Biochemist: An arginine on one helix of VIN3-like protein 2, from Arabidopsis thaliana, sits amid a cluster of heavy-chain side chains from our antibody Fv.

The target: GGTESGLEHCVKIIRQLECSGHIDKNFAQDFLTWYSLRATSQEIRVVKDFIDTFIDDPMALAEQLIDTFDDRVSIKR

The starting Fv: VH: EVQLQESGAELVRPGTSVKMSCKAAGYTDDYYYFGWVKQRPGHGLEWIGDIDEEYGMTNYNEKFKGKATLTADTSSSTAYMQLSSLTSEDSALYYCARHEYIFIYAAAYWGQGTLVTVSA VL: DIVMTQSPASLSASVGETVTITCRASENIYPYLTWYQQKQGKSPQLLVYNTQRLAEGVPSRFSGSGSGTQFSLKINSLQPEDFGSYYCQHNYGYAPTFGTGTKLEIK

Predicted structure:
């Protein structure tokens, strides 16, 4: 999918999750850093699919993003 | 492109309060938050706090809790900072800055600064 | 709070020289470090974000590097417009403190 358009949409969603308390700032920063710099085209498609699937359930969306991507987005390793 | 206009200089007495503003003008979008920064000669830049205007969510430097109060008006894209119980230590140039989530939270745009002079 | 310390506090250099400014964090801040340039009498301007990403319009003679607790800003072939003050800032967590600053003066 489109990179700039997709990045802006992802930024919107991550900001909404952070500001509503479903994710913390550290995860949000790690996620946006990974999404923009390291994520493959396939991983970006999975993120977009999760957003579309869970758009009306922010708690479920946050859980899915954390469960699926926490190991990939972590820079502590 | 994005312009931040801060309110004008203030000359105020000790013990009073001052409220300054920062209005985003020009092209704006929905994915940013405001930060406030103090600068005195010899002290560099000092982070005061930030506010996400859409959600009203705030974070403060512990040094400024009780001193600074951040608010925002989402309809006008304007952020405000009130400084209370002013002393000579509060005489400084105060910047607002716009942080962009797309730039991984960096302060991409800065206002021109509001000079506050506290004079007995 | 994470304490950010820059060195040197001041530096004199000539046009055409290459300089490096360092920023040290008291705790691991991962790559969440930003550099700002502030020319005399002006507002700060974003120079580098996320350790090594140049802001729009910033010339390639600027480069950022580092990770963890130790970061650097390198300026190759100094130009007259590069003199001024440089500040780092971390943005890890909810208390994004600034470094102590480095003043770059013309020799």
């Amino acid at each position: 999918g489109g990179t700039e358009s997709g990045l802006e949409h992802c930024v919107k969603i991550i900001r909404q999750l952070e500001c509503s308390g479903h994710i913390d700032k550290n995860f949000a920063q790690d996620f946006l850093t990974w999404y923009s710099l390291r994520a493959t085209s396939q991983e970006i498609r999975v993120v977009k699919d999760f957003i579309d699937t869970f758009i009306d359930d922010p708690m479920a969306l946050a859980e899915q993003l954390i469960d699926t991507f926490d190991d990939r987005v972590s820079i502590k390793r | 492109e994005v312009q931040l206009q801060e309110s004008g200089a203030e000359l105020v007495r000790p013990g009073t309060s001052v409220k300054m503003s920062c209005k985003a003008a020009g092209y704006t979008d929905d994915y940013y938050y405001f930060g406030w920064v103090k600068q005195r000669p010899g002290h560099g830049l000092e982070w005061i706090g930030d506010i996400d205007e859409e959600y009203g969510m705030t974070n403060y430097n512990e040094k400024f809790k009780g001193k600074a109060t951040l608010t925002a008006d989402t309809s006008s894209s304007t952020a405000y900072m009130q400084l209370s119980s002013l002393t000579s230590e509060d005489s400084a140039l105060y910047y607002c800055a716009r942080h962009e989530y797309i730039f991984i939270y960096a302060a991409a745009y800065w206002g021109q600064g509001t000079l506050v002079t506290v004079s007995a | 709070d994470i304490v950010m310390t820059q060195s040197p506090a001041s530096l004199s250099a000539s046009v055409g020289e290459t300089v490096t400014i360092t920023c040290r964090a008291s705790e691991n801040i991962y790559p969440y470090l930003t550099w700002y340039q502030q020319k005399q009498g002006k507002s700060p301007q974003l120079l580098v974000y996320n350790t090594q990403r140049l802001a729009e319009g910033v010339p390639s003679r600027f480069s950022g590097s580092g990770s963890g607790t130790q970061f650097s800003l390198k300026i190759n072939s100094l130009q007259p417009e590069d003199f001024g003050s440089y500040y780092c800032q971390h943005n890890y967590g909810y208390a994004p403190t600034f470094g102590t600053g480095t003043k770059l003066e013309i020799k």

Structural biologist: Every structure and verdict here is computed, and none is measured. Numbering runs sequentially along each chain. Antibody residues are marked heavy or light; the others, like that arginine, Arg15, are the target's.

Biochemist: Take heavy p.Tyr32Trp with light p.Asn91Tyr. The tyrosine grazes Arg15; the asparagine hydrogen-bonds to Lys25 and, through backbone, Gln29. Would the binder hold more firmly?

Structural biologist: No, less firmly, by prediction. No reliable pose emerges. Both swaps add bulk, so crowding is possible.

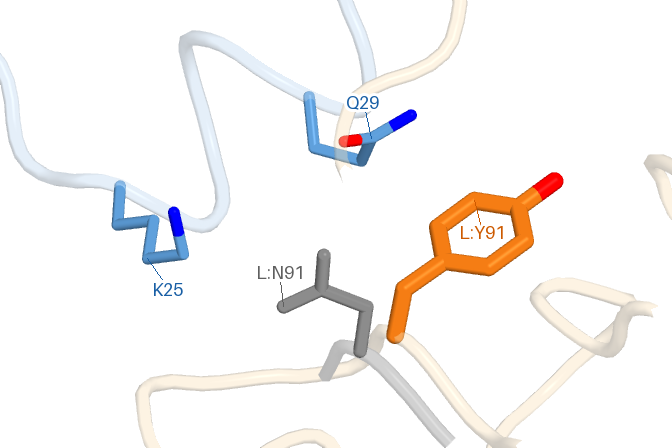
Light p.Asn91Tyr near Lys25 and Gln29, with the old side chain gray, the new orange and the target's residues blue. In every panel, a dashed line is a polar contact in that particular model; a bond that most other predictions lack is treated as absent in the text.

Biochemist: Heavy Ile102 touches Leu7, and light Tyr94 lies against Lys25, bonding to its backbone. Are heavy p.Ile102Phe and light p.Tyr94Asn likely to strengthen binding?

Structural biologist: No, they probably weaken it. The modelled placement is too uncertain to say why.

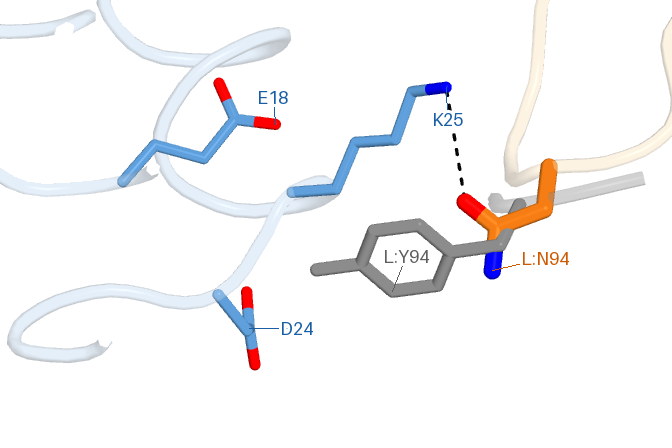
Light p.Tyr94Asn with Glu18, Asp24 and Lys25.

Biochemist: Heavy Tyr55 covers Arg15, Gln16 and Cys19. Does heavy p.Tyr55Lys, with light p.Tyr94His at the Lys25 contact, improve complementarity?

Structural biologist: No, predicted binding worsens, without a trustworthy pose. Lysine may be repelled by Arg15.

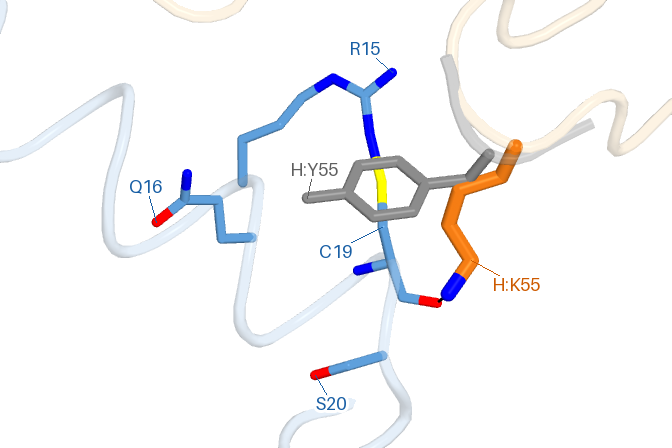
Heavy p.Tyr55Lys with Arg15, Gln16 and Cys19.

Biochemist: Heavy Asp52 salt-bridges Arg15 and touches Cys19; heavy Tyr101 leans on Arg15. Would heavy p.Asp52Asn and p.Tyr101Lys tighten the hold?

Structural biologist: No, the predicted hold loosens, and the pose is unresolved. Removing an acid and adding a base plausibly both disfavor the arginine.

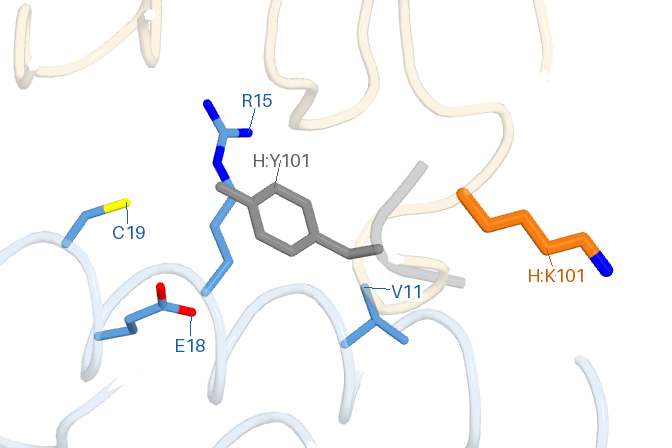
Heavy p.Tyr101Lys, laid onto the earlier pose, with Val11, Arg15 and Glu18.

Biochemist: Light Tyr92 rests against Asn26. Is light p.Tyr92Arg likely to strengthen binding?

Structural biologist: Yes, likely, and it becomes the incumbent. Arginine keeps the Asn26 contact and adds a salt bridge to Asp30, the probable source of the gain. Light Tyr32 also gains a hydrogen bond to Thr33, while heavy Asp30 loses its backbone bond to Arg15.

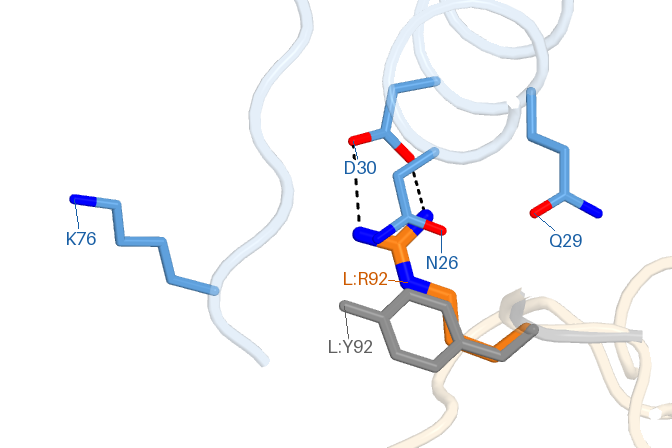
Light p.Tyr92Arg with Asn26, Gln29 and Asp30.

Biochemist: Heavy Asp29 has no lasting contact, and heavy Ile104 touches Leu32. Do heavy p.Asp29Thr and p.Ile104Ala improve the fit?

Structural biologist: Yes, predicted binding improves greatly, and both carry forward. The threonine meets Glu8, while the alanine just brushes Thr33. Heavy Tyr31 reaches Glu4 and Glu8, and heavy Tyr101 hydrogen-bonds to Arg15, though heavy Glu54 loses its salt bridge there. Less negative charge near Glu8, or less bulk, may let the loops settle closer; the swaps' shares are unknown.

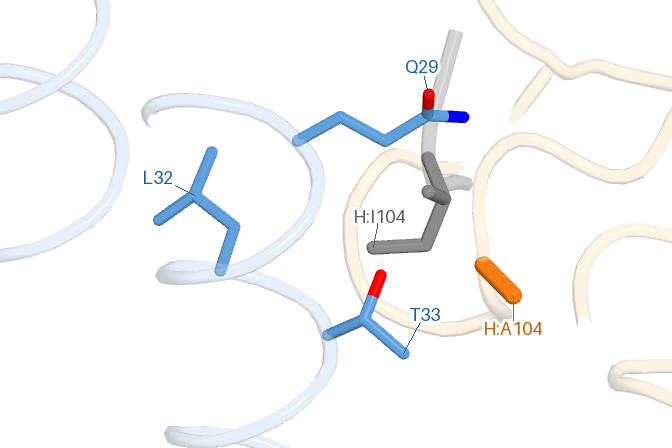
Heavy p.Ile104Ala with Gln29, Leu32 and Thr33.

Biochemist: Heavy Thr29 now touches Glu8. Light Tyr32 lies across Gln29 and Thr33, bonding to Asp30 and nearby backbone. Would heavy p.Thr29Ser and light p.Tyr32Arg hold more firmly?

Structural biologist: No, far less firmly in the prediction, which finds no dependable pose. Arginine could pair with Asp30, but may not replace the ring's packing and bonding.

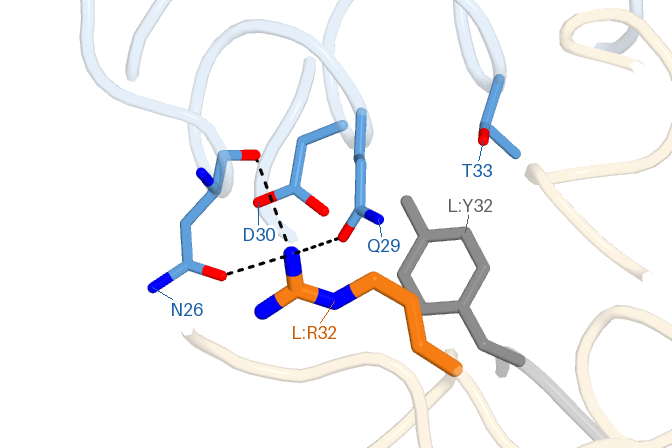
Light p.Tyr32Arg with Gln29, Asp30 and Thr33.

Biochemist: Light Asn91 retains its backbone bond to Gln29. Is light p.Asn91Trp likely to help binding?

Structural biologist: No, it probably weakens it greatly. That bond survives, but heavy Thr29 leaves Glu8, heavy Tyr31 leaves Glu4, and heavy Asp30 approaches the like-charged Glu8. The large ring may shift the whole Fv.

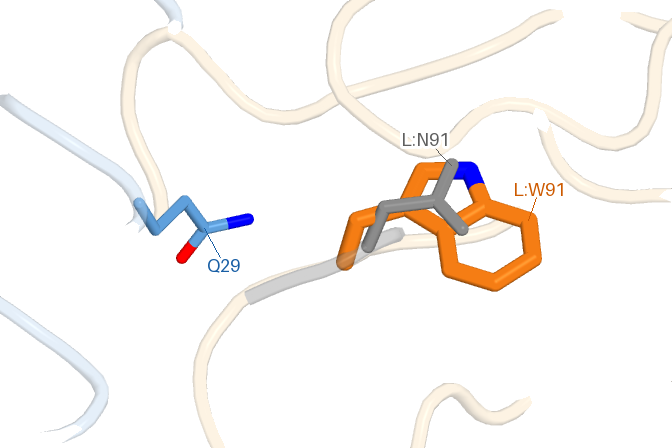
Light p.Asn91Trp with Gln29.

Biochemist: Heavy Tyr31 bonds to Glu4 and spans Glu8, Val11 and Lys12; heavy Tyr105 touches Gln29. Do heavy p.Tyr31Ser and p.Tyr105Phe improve complementarity?

Structural biologist: No, modelled binding worsens. Phenylalanine adds Leu32, but serine keeps only Val11, and heavy Ile102 loses Ser36. Serine is probably too short to cover this helix.

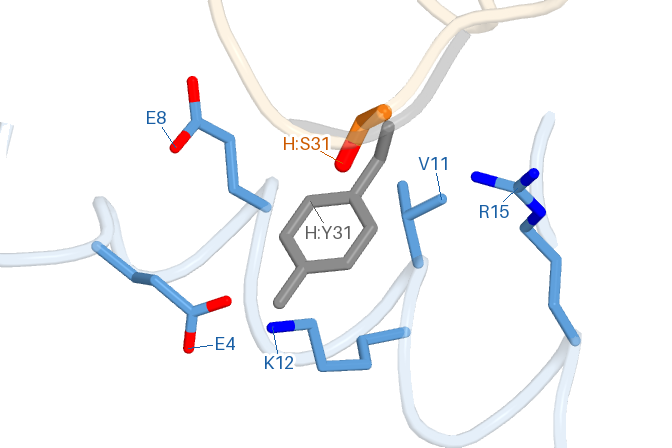
Heavy p.Tyr31Ser with Glu4, Glu8, Val11 and Lys12.

Biochemist: This step puts heavy p.Tyr31Asp on that same patch, while light p.Arg92Tyr replaces the arginine contacting Asn26, Gln29 and Asp30. A firmer hold?

Structural biologist: No, a much weaker one is predicted, with no credible pose. Presumably an acid sits badly by Glu4 and Glu8, and tyrosine cannot salt-bridge Asp30.

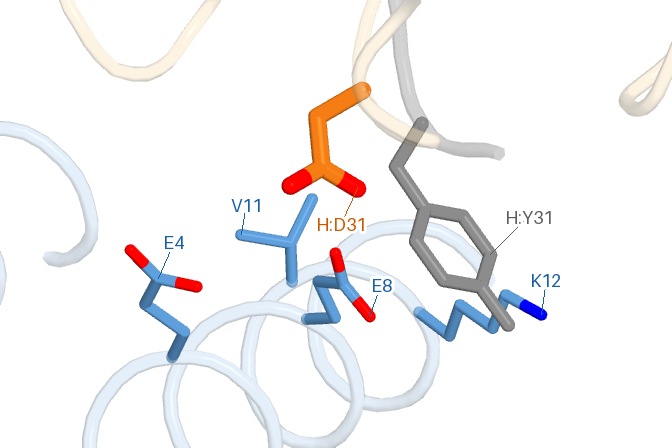
Heavy p.Tyr31Asp with Glu4, Glu8, Val11 and Lys12.

Biochemist: Are heavy p.Thr29Ser, at the Glu8 contact, and heavy p.Tyr105Phe, at Gln29, likely to strengthen binding together?

Structural biologist: No, they probably weaken it. Phenylalanine again adds Leu32, but serine loses Glu8, and the hydrogen bonds from heavy Tyr31 to Glu4 and heavy Tyr101 to Arg15 disappear. Threonine's methyl may help seat the loop, though neither swap is tested alone.

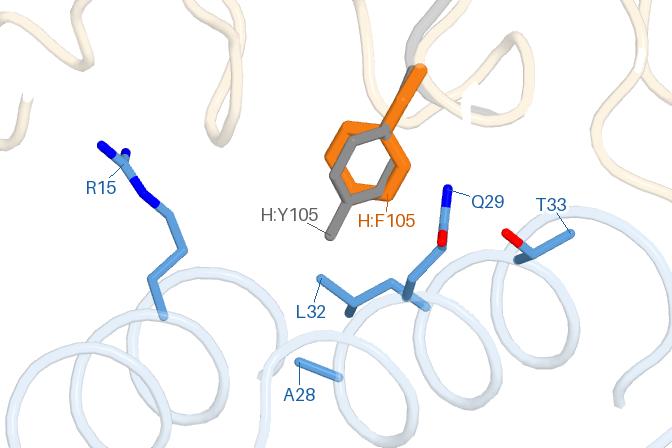
Heavy p.Tyr105Phe with Gln29, Leu32 and Thr33.

Biochemist: Heavy Tyr55 leans on Arg15, and light Asn91 bonds to Gln29 through backbone. Do heavy p.Tyr55Gly and light p.Asn91Gly improve the fit?

Structural biologist: No, computed binding worsens sharply. The backbone bond persists, but heavy Gly55 merely skims Cys19, and contacts with Glu4 and Ser36 vanish. Lost packing and floppier loops could both contribute.

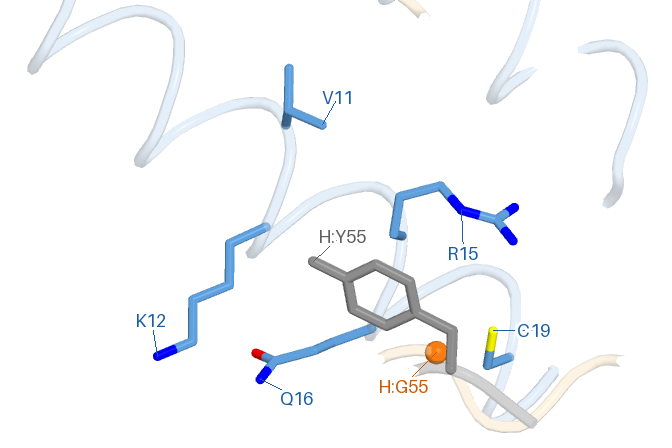
Heavy p.Tyr55Gly with Arg15, Gln16 and Cys19.

Biochemist: Light Asn50 touches Leu37; light Gly93 grazes Lys25 and Gln29. Would light p.Asn50Ile and p.Gly93Ile grip more firmly?

Structural biologist: No, the predicted grip is far weaker, and the pose uncertain. Isoleucine might suit Leu37, but the glycine's position may lack room for a branched side chain.

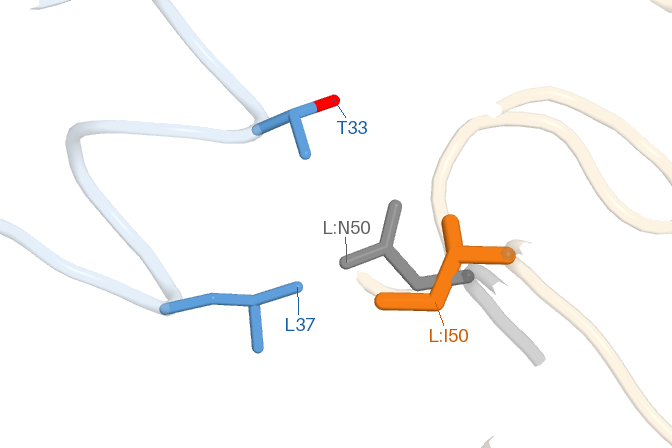
Light p.Asn50Ile with Thr33 and Leu37.

Biochemist: Heavy Tyr55 still touches Arg15, while light Tyr94 now has no consistent partner. Are heavy p.Tyr55Phe and light p.Tyr94Ser likely to strengthen binding?

Structural biologist: Yes, likely, making this the incumbent. Phenylalanine covers Arg15, Gln16 and Cys19, and serine brushes Lys25, although heavy Asp30 nears Glu8. The heavy-chain ring apparently needs no hydroxyl, but either swap could supply the gain.

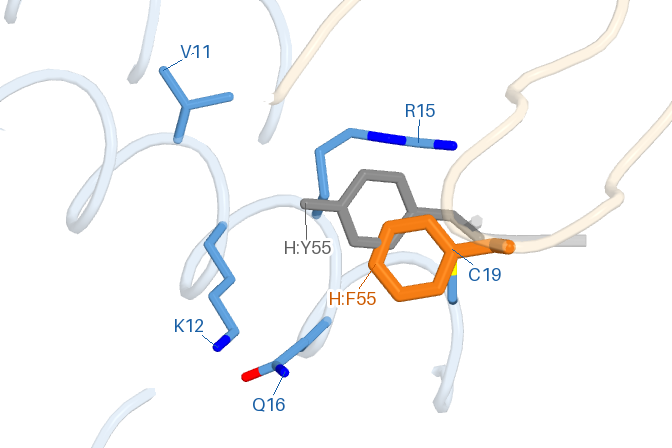
Heavy p.Tyr55Phe with Arg15, Gln16 and Cys19.

Biochemist: Heavy Met57 touches Cys19, and heavy Phe103 has no regular contact. Do heavy p.Met57His and p.Phe103Ile improve complementarity?

Structural biologist: No, predicted binding is about unchanged, so the incumbent stays. Histidine keeps Cys19 and isoleucine remains unengaged, suggesting tolerant positions.

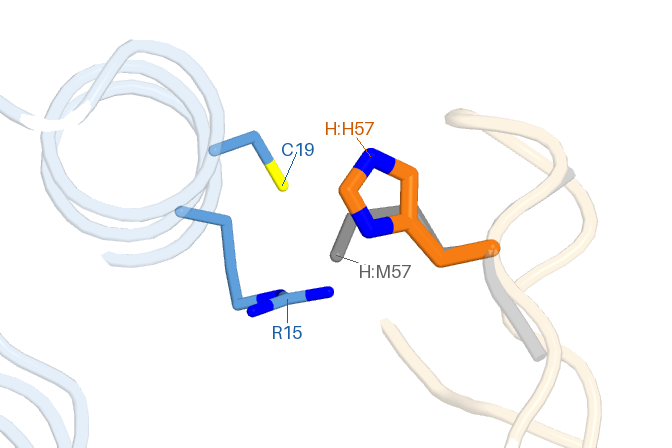
Heavy p.Met57His with Arg15 and Cys19.

Biochemist: Pair heavy p.Met57His, at Cys19, with heavy p.Tyr31Asp, replacing the ring that stretches from Glu4 to Lys12. Would that hold more firmly?

Structural biologist: No, far less firmly, the model says. Histidine keeps Cys19, but aspartate retains only Val11, and a restored salt bridge from heavy Glu54 to Arg15 does not compensate. Since histidine seems tolerated in the previous step, suspicion falls on the short acid facing glutamates.

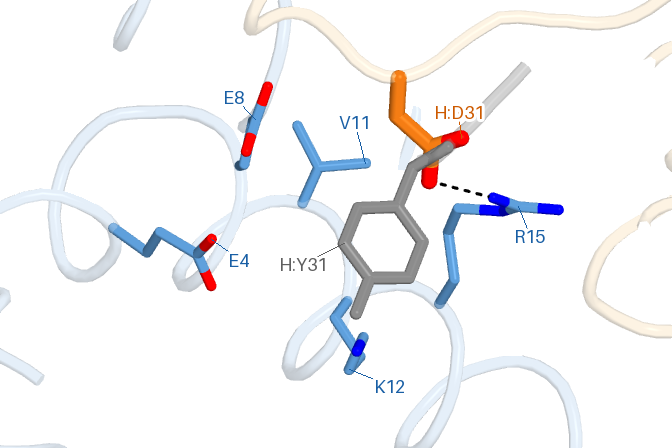
Heavy p.Tyr31Asp with Glu4, Glu8, Val11 and Lys12.

Biochemist: Heavy His99 makes no persistent contact with the target. Is heavy p.His99Glu likely to strengthen binding?

Structural biologist: No, it probably weakens it greatly. Glutamate makes none either, yet heavy Tyr101 loses its hydrogen bond to Arg15 and heavy Thr29 loses Glu8. The effect looks indirect, perhaps through the shape of heavy CDR3.

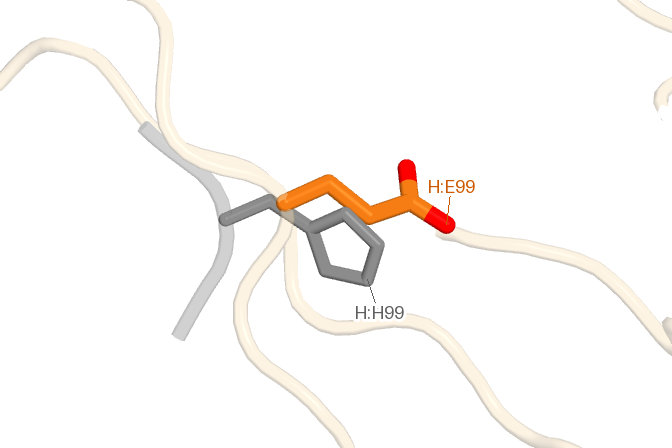
Heavy p.His99Glu, with no target residue close enough to draw.

Biochemist: Which design comes out best overall?

Structural biologist: The one with heavy p.Asp29Thr, p.Tyr55Phe and p.Ile104Ala, plus light p.Tyr92Arg and p.Tyr94Ser. It is predicted to bind far better than the start, with a confidently modelled interface.

Its sequence: VH: EVQLQESGAELVRPGTSVKMSCKAAGYTTDYYYFGWVKQRPGHGLEWIGDIDEEFGMTNYNEKFKGKATLTADTSSSTAYMQLSSLTSEDSALYYCARHEYIFAYAAAYWGQGTLVTVSA VL: DIVMTQSPASLSASVGETVTITCRASENIYPYLTWYQQKQGKSPQLLVYNTQRLAEGVPSRFSGSGSGTQFSLKINSLQPEDFGSYYCQHNRGSAPTFGTGTKLEIK

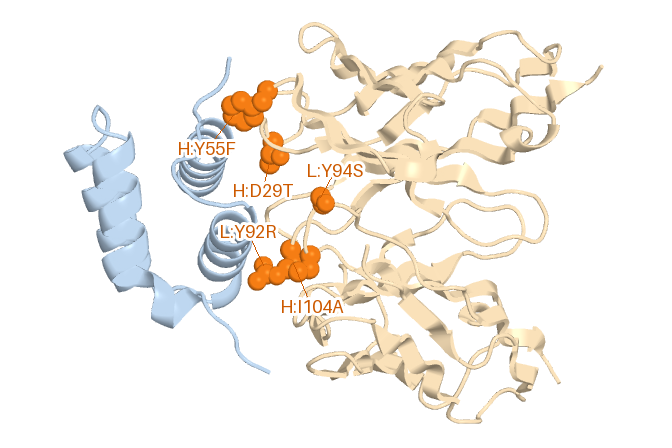
The final complex, target pale blue and binder pale orange, with side chains that differ from the start as orange spheres.

Biochemist: So what does this target want?

Structural biologist: The predictions favor an acid and aromatic rings around Arg15: heavy Asp52, Phe55 and Tyr101. Heavy Tyr31 spans the helix from Glu4 to Lys12, with neutral heavy Thr29 beside Glu8. Around Gln29 and Asp30, they favor light Tyr32 for packing and hydrogen bonds, and light Arg92 for a salt bridge. Heavy Ile102 at Leu7 and Ser36, and light-chain contacts with Leu37, Ile75 and Arg77, complete the interface. Small residues are accommodated at heavy 104 and light 94.

They disfavor tryptophan at light 91 and glutamate at heavy 99. Judging from paired swaps, they also argue against lysines beside Arg15, short or acidic residues at heavy 31, and losing the rings at heavy 55 or light 32.